Substitutions in a nanobody designed against acylphosphatase

The starting design is a nanobody (VHH) that the model cannot place with confidence on its target, an acylphosphatase from the Rhizobium/Agrobacterium group. All structures and binding changes here are computed predictions, not experimental observations.

Target: MQAQREIMVIHGRFDPAPFLAWIVRHARKLGLHNEIAHASGDRIELRTEGPDELLSALEMACLLGPIEAWIDTIDRNLVHEHACDPCSPAFSPPPKNAP

Starting nanobody: QVQLVESGGGLVQPGGSLRLSCAASGSISSITRRGWYRQAPGKQRELVAHIMHDGFTNYADSVKGRFTISRDNAKNTVYLQMNSLKPEDTAVYYCNEETFYYSGGSLRLRKEDPSWGQGTQVTVSS

Numbering is sequential along each chain, not an antibody scheme. Substitutions are always in the nanobody, and each variant is compared with the baseline, the best design so far.

The first variant is G105P, at a CDR3 glycine with no assignable contacts. Predicted binding is reduced. Proline restricts the backbone, but the placement remains uncertain, so no structural cause can be given.

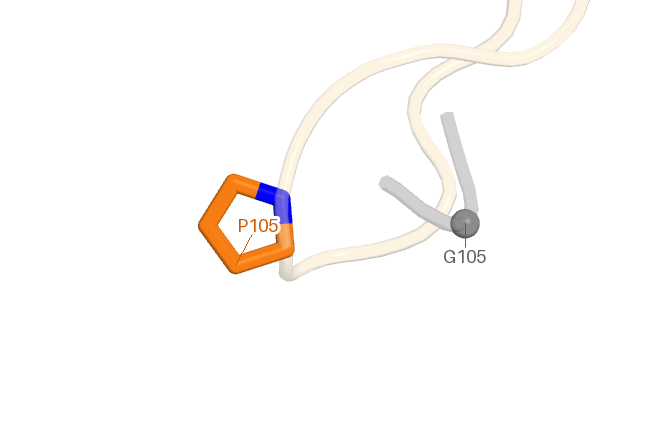
G105P, with the old binder laid onto the new pose and no target residue close enough to draw; close-ups show old side chains gray, new ones orange and target residues blue. Here and below, any dashes link polar atoms that lie close in one sampled model; the text counts only contacts that most of the models share.

R33F+H53L+Y102N changes one residue in each CDR, none with a known partner. It scores below the baseline. No reliable pose emerges, and the three effects cannot be separated.

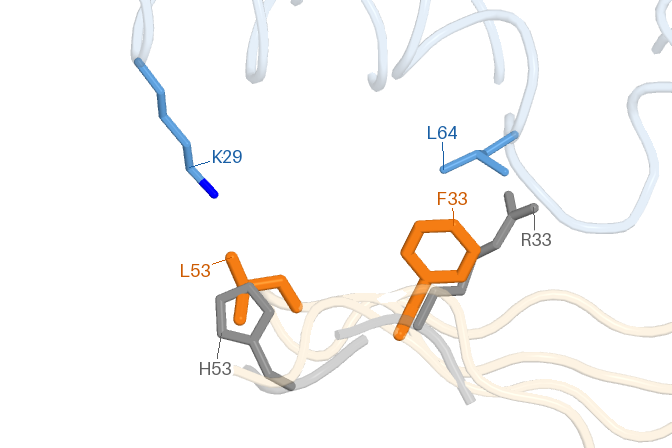
R33F and H53L near target K29 and L64, with the old binder laid onto the new pose.

G105R+L107F+L109Y puts larger side chains at three CDR3 positions whose contacts are unknown. Predicted binding is reduced, and the added bulk brings no dependable docking.

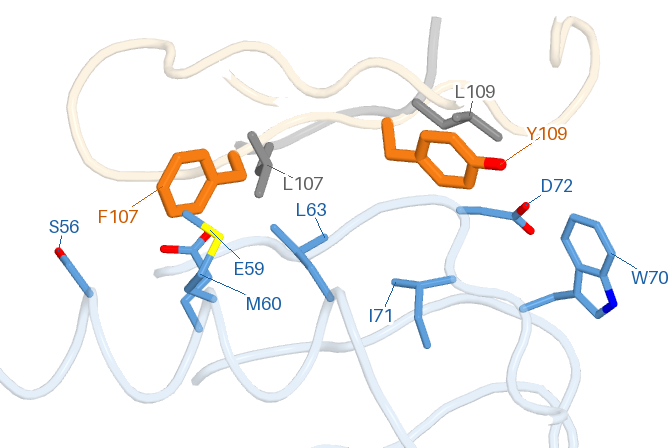
L107F and L109Y with target residues including E59, L63, W70 and D72.

R33L swaps a CDR1 arginine, also without a defined partner, for a hydrophobic residue. This scores below the baseline, and the nanobody's position stays unresolved.

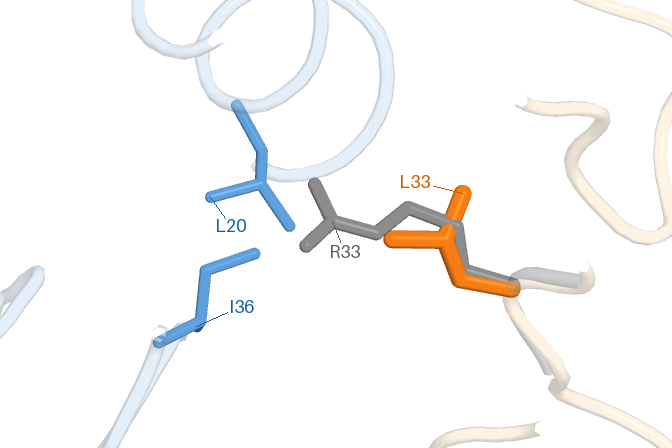
R33L near target L20 and I36, with the old binder laid onto the new pose.

S106K puts a positive charge in place of a CDR3 serine with no established contacts. Predicted binding is reduced, with no trustworthy pose to explain why.

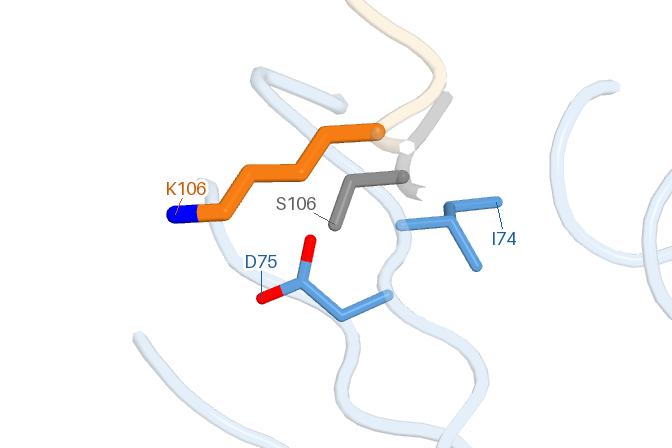
S106K beside target I74 and D75.

F56P+F100P+R108F introduces prolines into CDR2 and CDR3 and an aromatic ring further along CDR3, all at sites with unknown contacts. The combination scores below the baseline and still does not settle on the target.

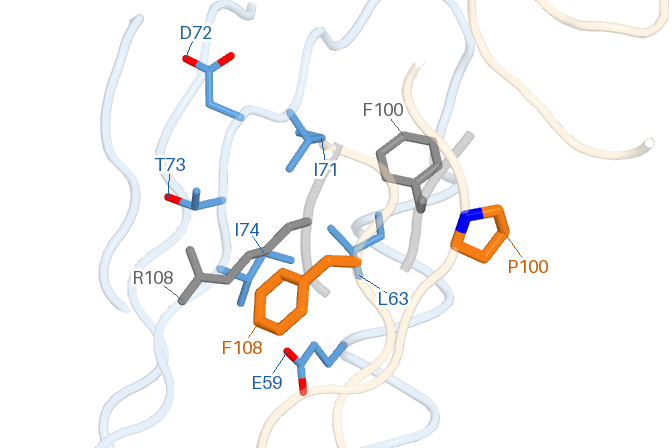
R108F and F100P with target E59, L63 and I71 through I74.

R108T shortens and neutralizes that same CDR3 arginine, whose partners are undefined. Predicted binding is reduced, and no interface can be read with confidence.

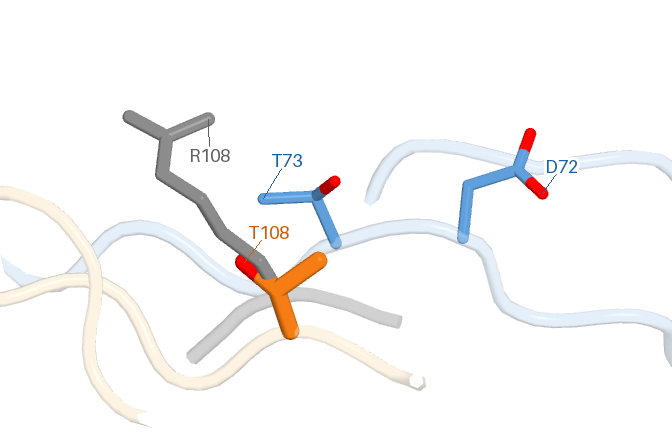
R108T beside target D72 and T73.

S106F tries a large ring in place of the unplaced CDR3 serine. It scores below the baseline, which remains the starting design. The docking is again too uncertain to interpret.

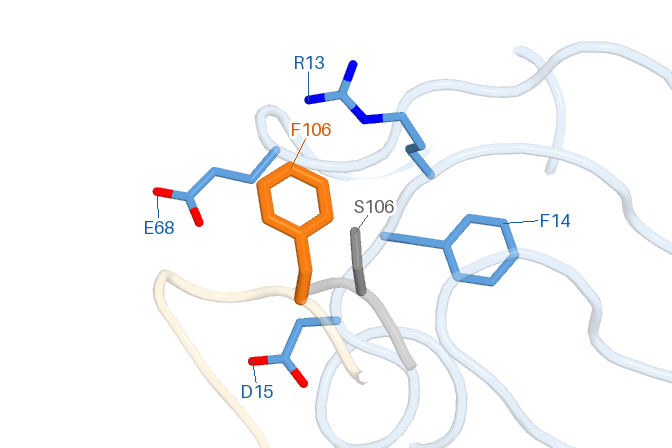
S106F near target R13, F14, D15 and E68, with the old binder laid onto the new pose.

R33K exchanges the CDR1 arginine, still without assignable contacts, for lysine. Predicted binding is improved, and this becomes the baseline. There is now a confident pose, in which K33 packs against target L64 and hydrogen bonds to the backbone of target L63 and L64. These residues end a helix, where exposed carbonyl oxygens suit an ammonium group. Arginine is positive too, so lysine's reach and compact tip probably matter beyond charge alone.

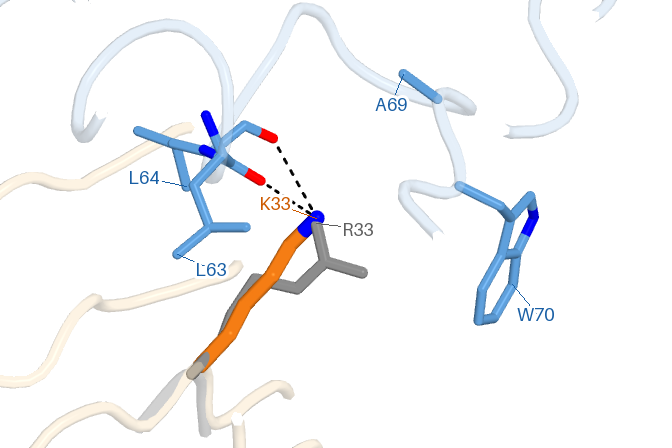
R33K with target L63, L64, A69 and W70.

N58D changes a CDR2 asparagine that touches target W22 and L64 and hydrogen bonds to the backbone of target G65. It scores above the baseline and is carried forward. D58 stays against W22 but bonds to the backbone of target I67, while nanobody H50 picks up a bond to the G65 backbone. Nanobody E98 loses its packing on target W70. Aspartate is a good acceptor for a backbone NH, and this rearranged bonding to the target loop likely accounts for the gain.

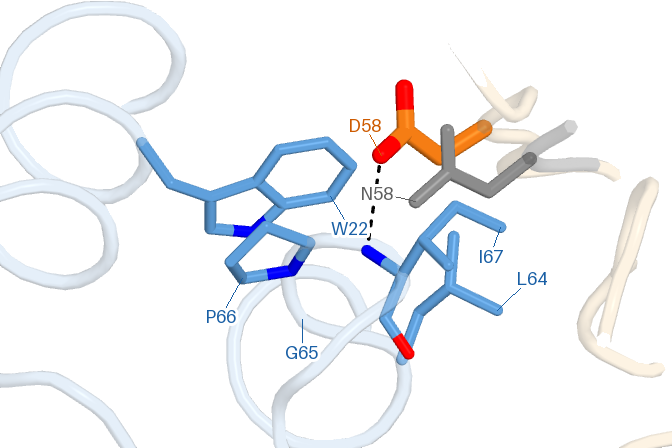
N58D with target W22 and L64 through I67.

H53R+F56L+G105N alters two CDR2 residues and one in CDR3. Beforehand, H53 rests on target M60, F56 on target M60 and A61, and G105 only grazes target R76. Predicted binding is improved by a large margin, and all three enter the baseline. R53 has no persistent contact, L56 lies against target A61 and L64, and N105 makes a backbone-to-backbone hydrogen bond with R76. A better fit on the helix and firmer pairing with the target strand are both plausible, but no substitution can be credited individually.

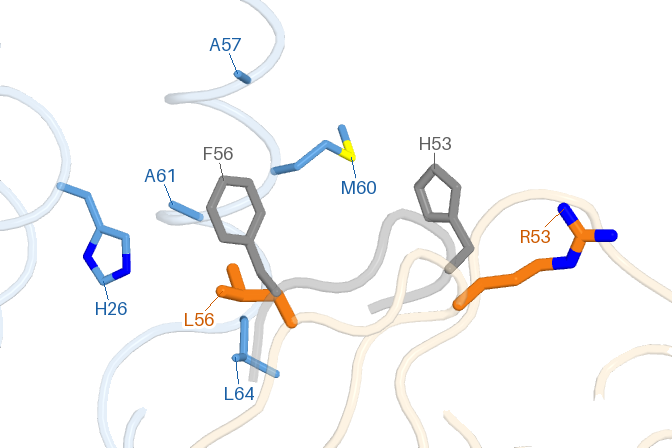
F56L and H53R with target H26, A57, M60, A61 and L64.

Y102N, this time alone, replaces a CDR3 tyrosine that both packs against and hydrogen bonds to target E59. Predicted binding is reduced. N102 holds no lasting contact, and nanobody E98 loses a hydrogen bond to target W70. New packing of nanobody L56 on target H26 and nanobody R108 on target T73 does not compensate. Asparagine is probably too short to stand in for tyrosine's ring and hydroxyl.

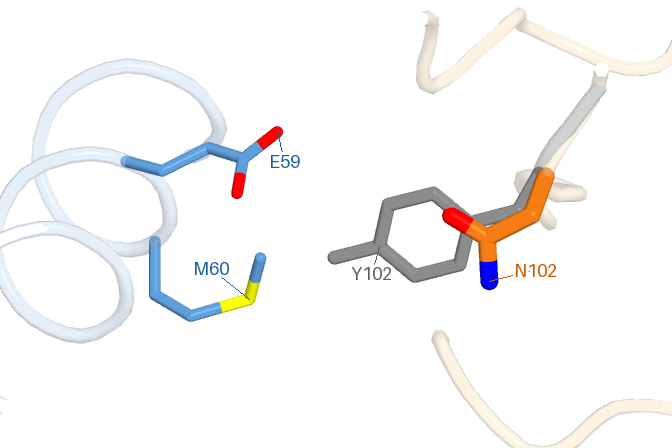
Y102N with target E59 and M60.

N105Q lengthens the CDR3 residue whose backbone pairs with target R76. The variant scores below the baseline. That backbone bond survives, so the contacts leave the drop unexplained.

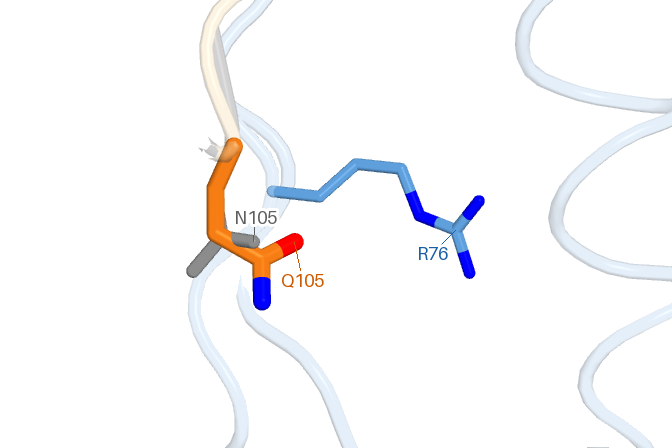
N105Q beside target R76.

L56M puts a longer, more flexible side chain where leucine meets target A61 and L64. Predicted binding is essentially unchanged, and the baseline keeps leucine. Methionine retains both contacts and also reaches target H26, which suggests that either aliphatic side chain covers this patch adequately.

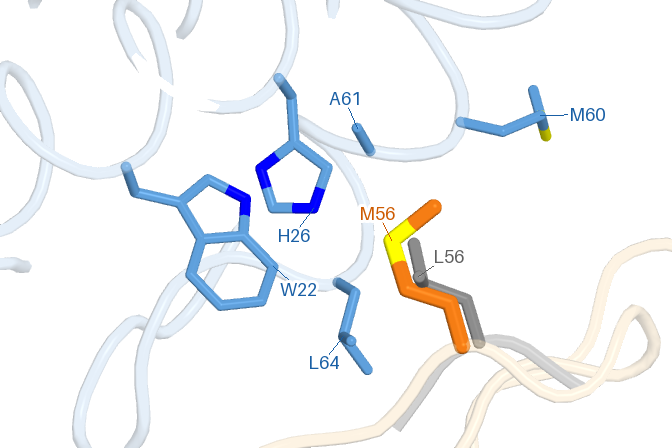
L56M with target W22, H26, M60, A61 and L64.

K33M replaces the lysine that bonds to the backbone of target L63 and L64 and leans on L64. It scores far below the baseline, and the pose is no longer confident. Methionine is similar in size but cannot donate those hydrogen bonds, which points to the ammonium group as an anchor. That fits the lack of a settled pose with leucine or phenylalanine here.

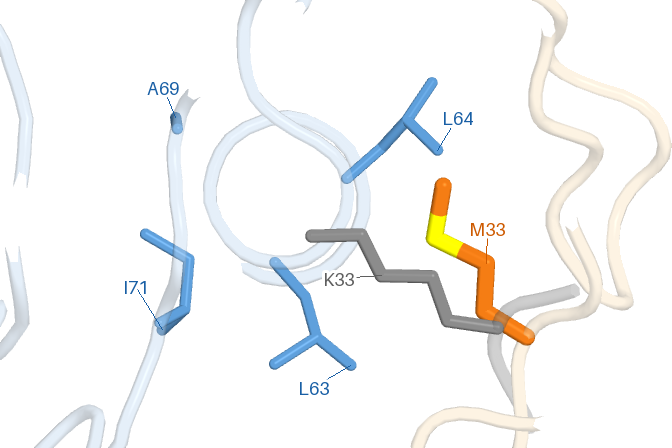
K33M near target L63, L64, A69 and I71, with the variant laid onto the earlier design's pose.

S30R+T99P+K111R changes S30 in CDR1 and T99 in CDR3, neither in regular contact with the target, plus CDR3's K111, which forms a salt bridge with target D72. Predicted binding is reduced. R30 and P99 find no stable partners, and R111 merely brushes target W70 and D72. Nanobody E98 loses its bond to W70, while nanobody L56 gains contact with target H26. The lost polar contacts are a likely cost, but the neighboring proline could contribute as well as the arginine.

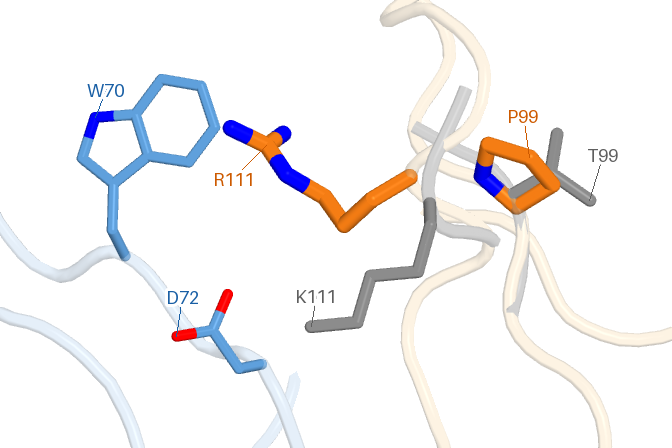
K111R and T99P with target W70 and D72.

N105E places a negative charge at the position paired with the backbone of target R76. It scores below the baseline. E105 packs against target K96, and the backbone bond is gone. That loss may contribute, but glutamine also does worse while keeping the bond, so the longer side chain itself may suit this part of the loop less well.

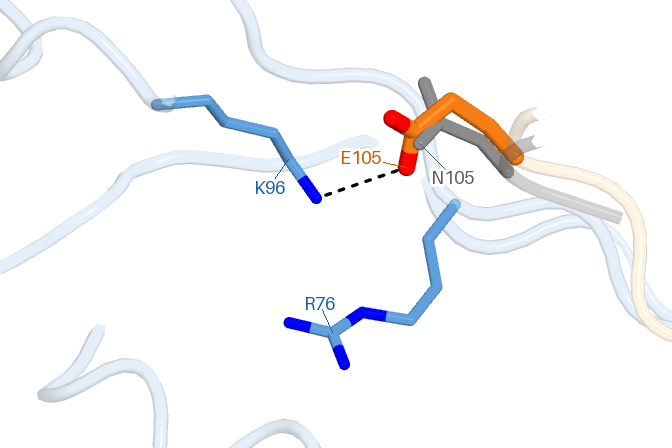
N105E with target R76 and K96.

The best design overall carries R33K+H53R+F56L+N58D+G105N. It scores far above the start and has a confidently predicted interface.

Final nanobody: QVQLVESGGGLVQPGGSLRLSCAASGSISSITKRGWYRQAPGKQRELVAHIMRDGLTDYADSVKGRFTISRDNAKNTVYLQMNSLKPEDTAVYYCNEETFYYSGNSLRLRKEDPSWGQGTQVTVSS

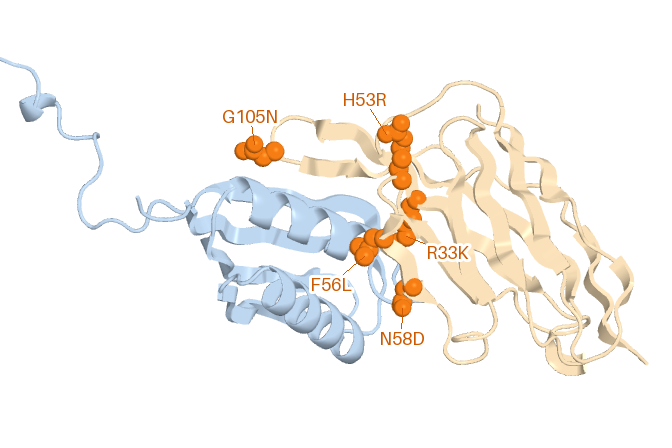
The whole final complex, with the target pale blue, the binder pale orange and side chains that differ from the start as orange spheres.

For this target, the predictions favor a binder that combines hydrophobic cover of a helix with hydrogen bonds to exposed backbone. The clearest preference is lysine at nanobody position 33, bonding to the helix end at target L63 and L64. Nanobody H50, M52, L56, F100 and L107 cover those two leucines between them, and position 56 accepts leucine or methionine. At the following target loop, aspartate is favored at nanobody position 58 for the backbone of target I67, supported by nanobody H50 bonding to target G65 and framework L47 packing on I67.

CDR3 runs along the target strand, with nanobody N105, L107 and L109 pairing backbone to backbone with target R76, I74 and D72, respectively. Side chains add further links, from nanobody Y102 to target E59, E98 to target W70, S106 to target D75 and K111 to target D72. Of these, only the tyrosine is tested alone in the docked design, and its ring and hydroxyl appear worth keeping.

The predictions argue against arginine or hydrophobic residues at nanobody position 33, asparagine at 102, and glutamine or glutamate at 105. They also counsel caution with changes that disturb the polar contacts to target W70 and D72.